# Lecture Notes: A Nanobody Against Translation Initiation Factor IF-1

The target is translation initiation factor IF-1 from Limisphaerales, and the binder is a nanobody.

Target sequence: MPGRGQWTVDAEVIACLAPGVYRARLANGHELVAFVRGRARMNAPAWQPGDHVQVVLSAYDLSSGQIVWNQESKAL

Starting binder sequence: QVKLEESGGGLVQAGRSLRLSCAASEHLSSLAAMGWFRQAPGKERESVAVIFTRIDLTSYADSVKGRFTISRDNAKKTLYLQMNSLKPEDTAVYYCAAVDRKERGKASWGQGTQVTVSS

Modelled complex:
Amino acid sequence: MPGRGQWTVDAEVIACLAPGVYRARLANGHELVAFVRGRARMNAPAWQPGDHVQVVLSAYDLSSGQIVWNQESKAL
Amino acid sequence: QVKLEESGGGLVQAGRSLRLSCAASEHLSSLAAMGWFRQAPGKERESVAVIFTRIDLTSYADSVKGRFTISRDNAKKTLYLQMNSLKPEDTAVYYCAAVDRKERGKASWGQGTQVTVSS
Repeated sequence: MPGRGQWTVDAEVIACLAPGVYRARLANGHELVAFVRGRARMNAPAWQPGDHVQVVLSAYDLSSGQIVWNQESKAL
Repeated sequence: QVKLEESGGGLVQAGRSLRLSCAASEHLSSLAAMGWFRQAPGKERESVAVIFTRIDLTSYADSVKGRFTISRDNAKKTLYLQMNSLKPEDTAVYYCAAVDRKERGKASWGQGTQVTVSS
């Protein structure tokens, strides 16, 4: 829903910066920090460079976005 | 609050193309993002394509990738959706939406334009 100014976009992981925190690149070459929110970082997959993640991107903050990873049907 | 008006819908045969337009009441630079949504009868409204205006990032639903292209003309204050290789499942009311750069959390919507694709 665009009411919050947020869309889910695909991003390619290019580096791990810390547990649950990654530098990622969007289709147009824009780079951002893709992160797992809060305490869920301890349970998130460890993505590798070249992996694709879905990122909730705010039109109001293009420098970072939250990774959504539980859309895999086998999790949660 | 920006006003949005869609046009360009109609009845077309499968495999053909349509171009939708969305006229905005203000310069597109005042908007953080603009996009197209669609709603088929009995279905939930779904995102089709979006442009994040400040970084010129576009994103598409998987069902339309490679067939639809979102674009804009800042001088005409208009957002476009080029729809190629149309399929009957693309039949829907198409809505333009935008969010303001300064008034967070508030989307503006057009009234919609009907696209009907016959087989």

Every structure and every binding outcome in these notes was computed, not measured in a laboratory.

## D100->F with A107->L

D100->F and A107->L, both in CDR3, yielded a binder predicted to grip the target more firmly than the starting design. At position 100, the hydrogen bond to the target's Y60 came from the binder's backbone, so it survived the change of side chain. At 107, alanine had touched only the target's P2, whereas leucine reached G3 and W7. The larger apolar side chain probably helped, although the pair was not separated. Both mutations were carried forward.

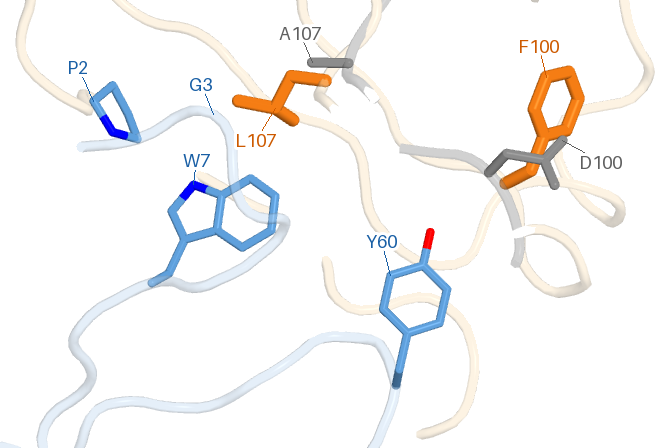
Close-up of D100->F and A107->L, with the old side chains gray, the new ones orange and the target's P2, G3, W7 and Y60 blue. The close-ups each come from a single predicted structure, whose polar contacts are dashed; the text goes by what most predictions agree on, which may be fewer bonds.

## L57->F with E103->I

With L57->F in CDR2 and E103->I in CDR3, recognition of the target was predicted to improve on the current lead. Leucine 57 had sat against the target's L26 and N28; phenylalanine kept both and added V9. Residue 103 held its backbone hydrogen bond to the target's Y60 throughout. The broader aromatic ring at 57 offers a plausible reason, but the two mutations were made together, so neither can claim the gain. Both joined the current lead.

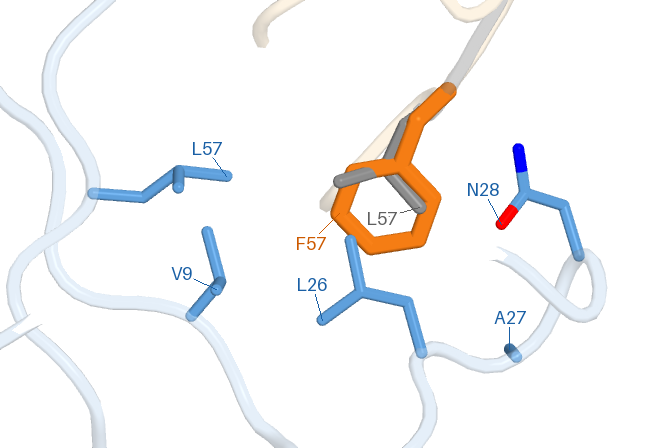
Close-up of L57->F, with the target's V9, L26, A27, N28 and L57 drawn.

## A32->L with G105->D

In the variant carrying A32->L (CDR1) and G105->D (CDR3), the binder's hold on the target was predicted to be essentially unchanged. Alanine 32 had made only marginal contact with the target's A59 and Y60, and leucine settled firmly against both. Residue 105 stayed at the edge of the interface, while the binder's R104 lost its contact with Y60. That loss may have offset the added apolar contact. The current lead stayed as it was.

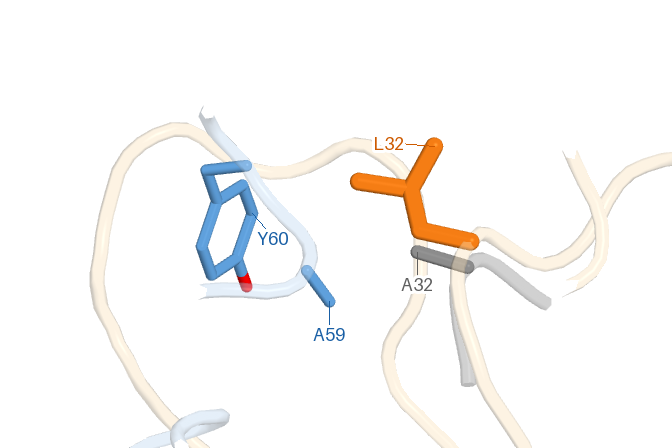
Close-up of A32->L, with the target's A59 and Y60 drawn.

## A32->L with K102->R

Entry note: the variant with A32->L (CDR1) and K102->R (CDR3) was predicted to bind the target about as tightly as the current lead. Leucine 32 again covered the target's A59 and Y60. Residue 102 had no lasting contact before or after, and the swap kept its positive charge. Elsewhere, F100 lost its backbone hydrogen bond to Y60 and L107 lost W7, which may have cancelled the gain at 32. Neither mutation was kept.

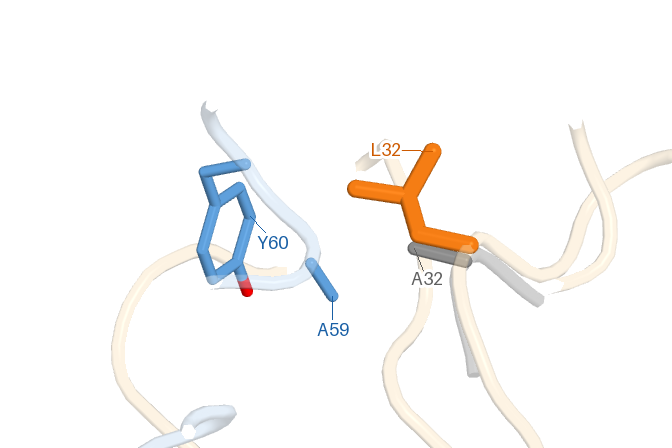
Close-up of A32->L in this candidate, with the target's A59 and Y60 drawn.

## I55->T with G105->S

I55->T in CDR2 and G105->S in CDR3 yielded a binder predicted to grip the target much less firmly than the current lead. Isoleucine 55 had lain against the target's H30 and L62, with its backbone hydrogen-bonded to N28; G105 had only grazed Y60. The model gave no reliable placement for the new binder, so its contacts cannot be read. Threonine is more polar than isoleucine, a likely handicap in an apolar contact. The current lead stood.

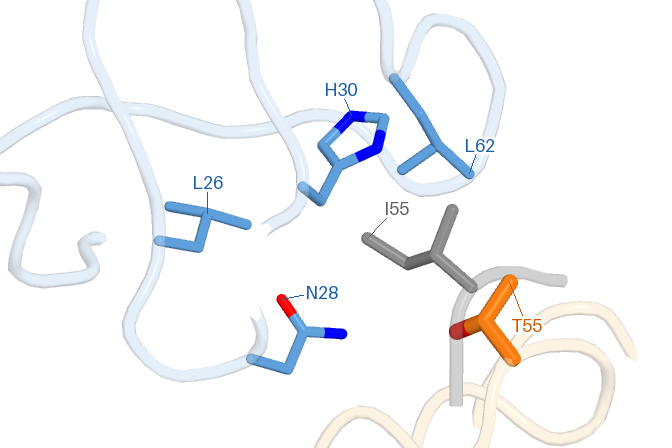
Close-up of I55->T, with the variant laid onto the earlier design's pose and the target's L26, N28, H30 and L62 drawn.

## F57->L with L107->A

With F57->L (CDR2) and L107->A (CDR3), recognition of the target was predicted to deteriorate badly. Leucine 57 kept the target's L26 and N28 but lost V9. Alanine 107 kept P2 but lost G3 and W7. Both side chains had become smaller, and the lost apolar contact probably mattered, though how the cost divided between them is unknown. Both mutations were dropped.

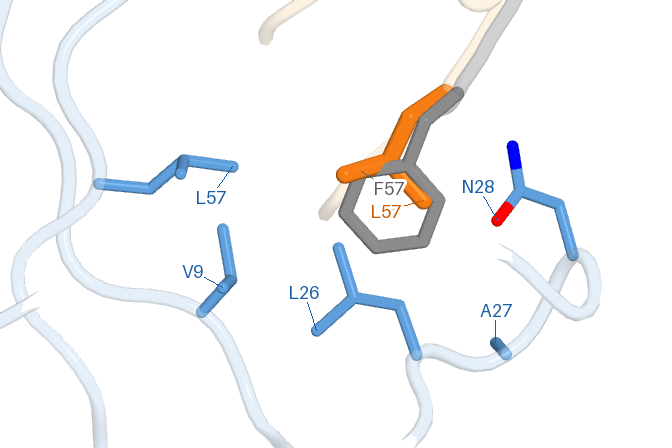
Close-up of F57->L, with the target's V9, L26, A27, N28 and L57 drawn.

## S59->F with L107->A

In the variant with S59->F (CDR2) and L107->A (CDR3), the binder's hold on the target was predicted to be far weaker. Serine 59 had touched the target's V9; phenylalanine moved to W7 instead, and the binder's F52 lost V9. Alanine 107 no longer held any lasting contact. Its smaller side chain is one probable cause, but the bulky ring at 59 may have contributed. The current lead was retained.

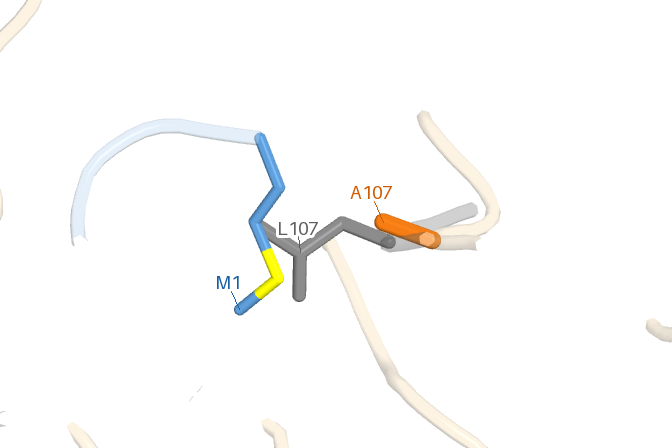
Close-up of L107->A, with the old binder laid onto the new pose and the target's M1 drawn.

## F52->V with R101->G

Entry note: the variant with F52->V (CDR2) and R101->G (CDR3) was predicted to bind the target far less tightly than the current lead. Phenylalanine 52 had covered the target's W7, V9, L57 and A59, while R101 had made only slight contact with Y60. No trustworthy pose emerged for the variant. Valine is smaller and lacks an aromatic ring, so it was probably a poor substitute across so wide an apolar patch. Neither mutation was adopted.

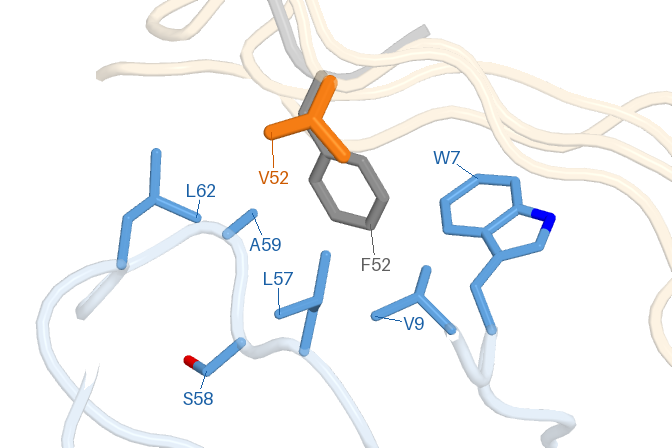
Close-up of F52->V, with the target's W7, V9, L57, S58, A59 and L62 drawn.

## A33->S, I55->L, F57->Y and F100->Y

A33->S in CDR1, I55->L and F57->Y in CDR2, and F100->Y in CDR3 yielded a binder predicted to grip the target much less firmly than the current lead. Before the change, A33 lay on the target's W7, I55 on H30 and L62, and F57 on V9, L26 and N28; F100 used its backbone to reach Y60. The new arrangement could not be modelled with confidence. Three of the mutations added a hydroxyl group, and that polarity may have been unwelcome, but four simultaneous changes leave the cause open. The current lead stood.

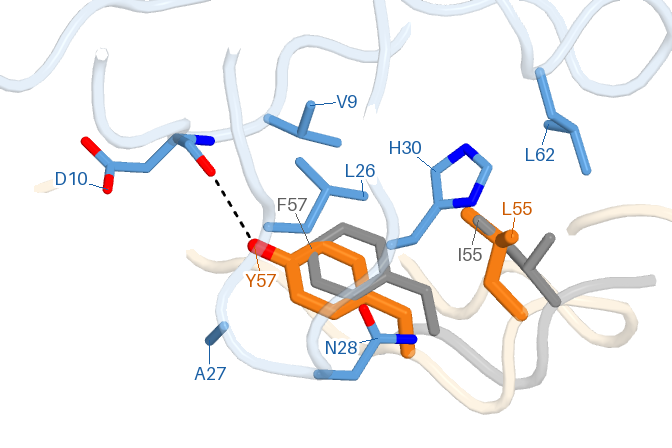
Close-up of F57->Y and I55->L, with the target's V9, D10, L26, A27, N28, H30 and L62 drawn.

## F52->V, F100->Y, R101->Y and G105->Y

With F52->V in CDR2 and F100->Y, R101->Y and G105->Y in CDR3, recognition of the target was predicted to deteriorate severely. The three CDR3 positions had all met the target's Y60, two of them only lightly. F52 had held the broader patch of W7, V9, L57 and A59. The variant's pose was too uncertain to interpret. Loss of the ring at 52 is again a reasonable suspect, but the added tyrosines cannot be cleared. None of the four went forward.

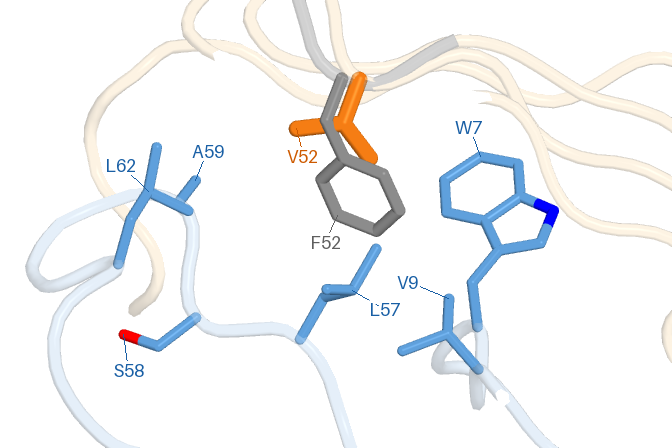
Close-up of F52->V in this candidate, with the target's W7, V9, L57, S58, A59 and L62 drawn.

## F52->Y, I103->E, R104->Y and L107->A

In the variant with F52->Y (CDR2) and I103->E, R104->Y and L107->A (CDR3), the binder's hold on the target was predicted to be far weaker. Tyrosine 52 gained side-chain hydrogen bonds to the backbone of the target's W7 and L57, yet lost V9. Residue 103 kept its backbone bond to Y60, and residue 104 still touched Y60. Alanine 107, however, was left with only marginal contacts. The smaller side chain there may have cost more than the new hydrogen bonds returned. The current lead was unchanged.

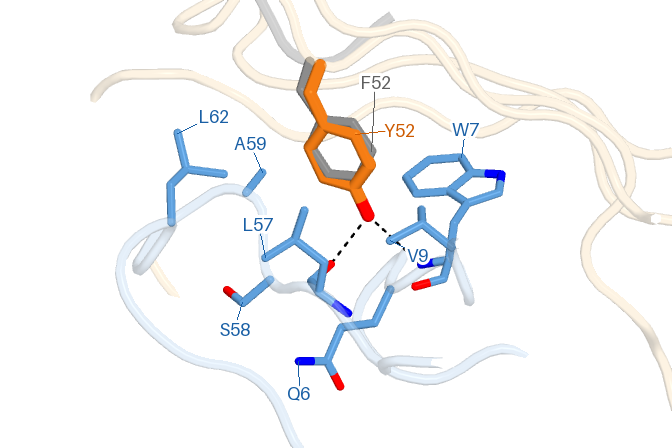
Close-up of F52->Y, with the target's Q6, W7, V9, L57, S58, A59 and L62 drawn.

## A32->V with A33->V

Entry note: the variant with A32->V and A33->V, both in CDR1, was predicted to bind the target far less tightly than the current lead. Valine 32 made only slight contact with the target's A59 and none with Y60. Valine 33 kept W7 and added A59, but F52 lost V9 and A59, and S59 lost V9. The extra bulk in CDR1 may have disturbed these neighbors. Both mutations were set aside.

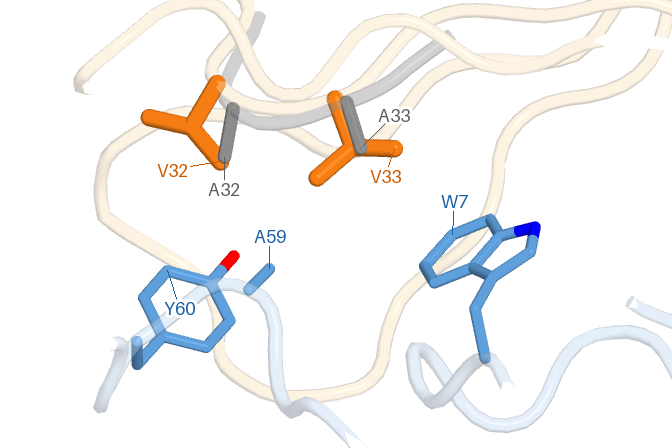
Close-up of A33->V and A32->V, with the target's W7, A59 and Y60 drawn.

## V50->Y with F100->L

V50->Y in CDR2 and F100->L in CDR3 yielded a binder predicted to grip the target much less firmly than the current lead. Tyrosine 50 kept the target's W7, added V9 and formed a side-chain hydrogen bond to the backbone of T8. Leucine 100 preserved the backbone bond to Y60. Meanwhile, F52 and S59 both lost V9. The larger residue at 50 perhaps displaced them, a reminder that gained contacts do not guarantee a gain. The current lead remained.

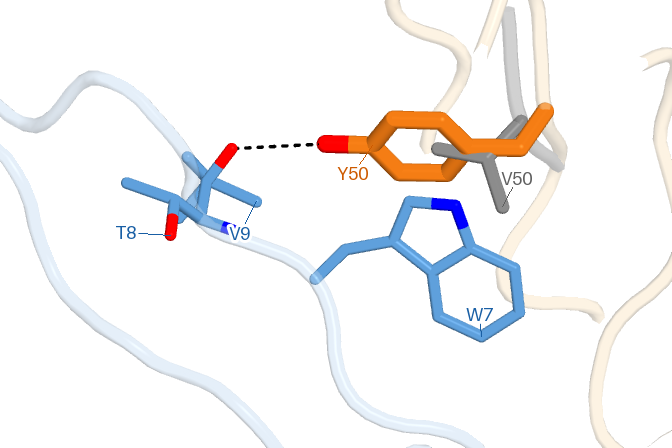
Close-up of V50->Y, with the target's W7, T8 and V9 drawn.

## S29->L with R104->P

With S29->L (CDR1) and R104->P (CDR3), recognition of the target was predicted to continue nearly unaltered. Residue 29 had no lasting contact in either version. Residue 104 rested against the target's Y60 both as arginine and as proline, which suggests that the positive charge was not essential there. The current lead kept its original residues.

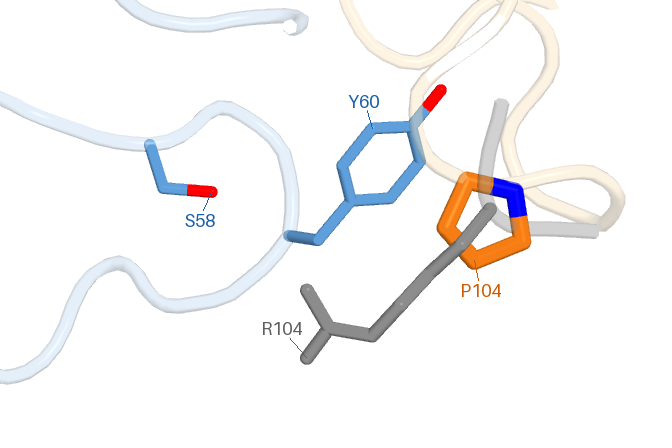
Close-up of R104->P, with the target's S58 and Y60 drawn.

## A32->V with R54->K

In the variant with A32->V (CDR1) and R54->K (CDR2), the binder's hold on the target was predicted to be far weaker. Valine 32 touched the target's A59 but not Y60. Lysine 54 kept the positive charge but made only a glancing contact with L62, where arginine had been firmly placed. F52 also lost V9, and R104 lost Y60. These scattered losses may explain the result, without showing which mutation was responsible. Neither was kept.

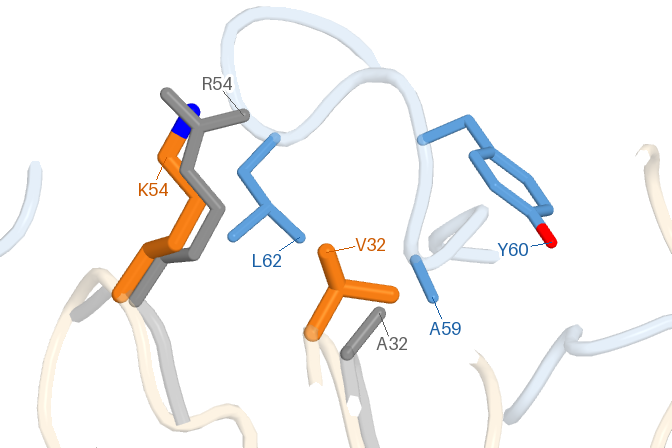
Close-up of A32->V and R54->K, with the target's A59, Y60 and L62 drawn.

## F57->W with S59->F

Entry note: the variant with F57->W and S59->F, both in CDR2, was predicted to bind the target far less tightly than the current lead. Phenylalanine 57 had contacted the target's V9, L26 and N28, and S59 had also touched V9. No dependable pose was available afterward. Both new side chains are larger, so crowding is a plausible explanation. The current lead stood.

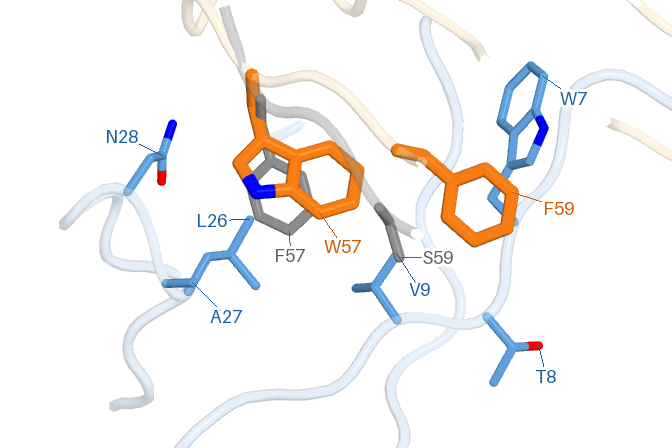
Close-up of F57->W and S59->F, with the target's W7, T8, V9, L26, A27 and N28 drawn.

## A32->L, F100->D, R101->P and G105->D

A32->L in CDR1 and F100->D, R101->P and G105->D in CDR3 yielded a binder predicted to grip the target more firmly than the current lead. Leucine 32 lay firmly on the target's A59 and Y60, and the binder's V99 gained W7 and A59. Position 100 lost its backbone bond to Y60, position 101 lost its slight contact, and L107 lost W7. Better apolar packing around 32 and 99 may have outweighed these losses. Since A32->L with G105->D had earlier been neutral, the other two mutations, or the combination, seem to matter. All four were carried forward.

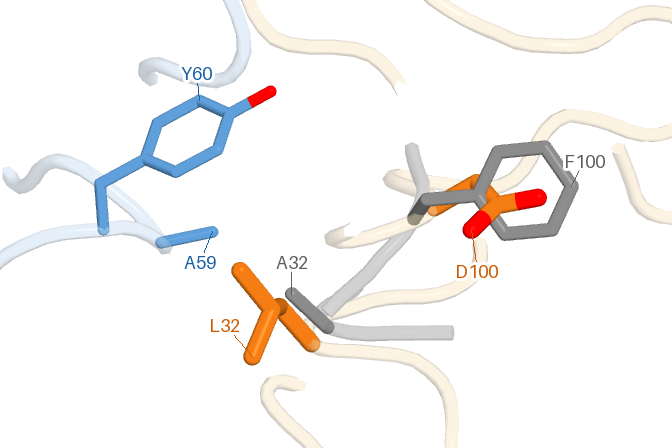
Close-up of A32->L and F100->D, with the target's A59 and Y60 drawn.

## I55->V with D56->T

With I55->V and D56->T, both in CDR2, recognition of the target was predicted to deteriorate sharply. Valine 55 kept the backbone bond to the target's N28 and the contacts with H30 and L62, and residue 56 still brushed N28. The listed contacts therefore do not explain the drop. Neither mutation was accepted.

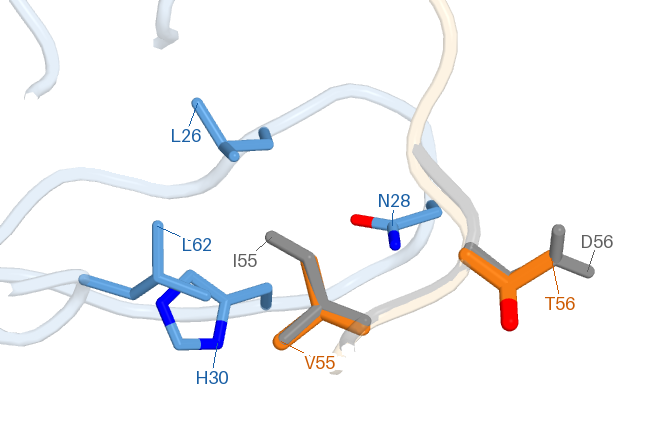
Close-up of I55->V and D56->T, with the target's L26, N28, H30 and L62 drawn.

## The final design

The best design was the one that introduced L32, D100, P101 and D105, while retaining F57, I103 and L107 from earlier rounds. It was predicted to bind far better than the starting design.

Final binder sequence: QVKLEESGGGLVQAGRSLRLSCAASEHLSSLLAMGWFRQAPGKERESVAVIFTRIDFTSYADSVKGRFTISRDNAKKTLYLQMNSLKPEDTAVYYCAAVDPKIRDKLSWGQGTQVTVSS

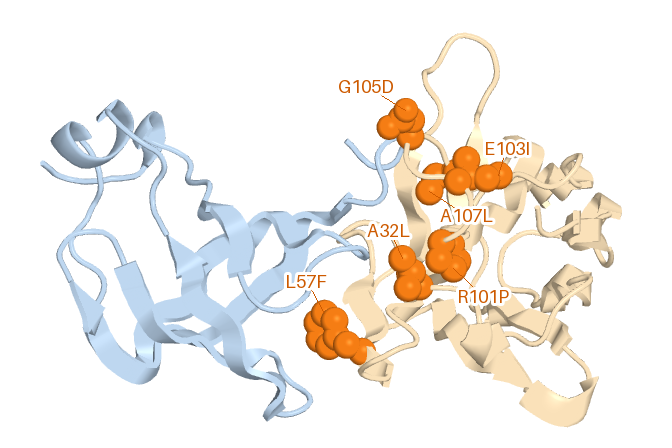
The whole final complex, with the target pale blue, the binder pale orange and the side chains that differ from the start shown as orange spheres.

## What this target wants from a binder

The predictions favor a largely apolar surface. In CDR2, phenylalanine at 52 covers the target's W7, V9, L57, A59 and L62, and phenylalanine at 57 meets V9, L26 and N28. Isoleucine at 55 fits against H30 and L62. Every replacement tried at 52 or 55 accompanied a large predicted loss, as did every departure from phenylalanine at 57, though always alongside other mutations.

Small apolar residues are favored at 33 and 50, beside W7. Leucine at 32 suits A59 and Y60, whereas both candidates with valine there fared badly. Leucine at 107 is preferred to alanine, and V99 adds apolar contact in CDR3.

Position 103 reaches Y60 through its backbone, so contacts alone do not reveal a side-chain preference. Position 100 is also ambiguous: phenylalanine and aspartate each appeared in improved designs. The predictions advise against shrinking 107, adding bulk at 50 or 59, or trusting a new hydrogen bond to repay disrupted apolar packing. Because mutations were always combined, these remain preferences to test, not rules.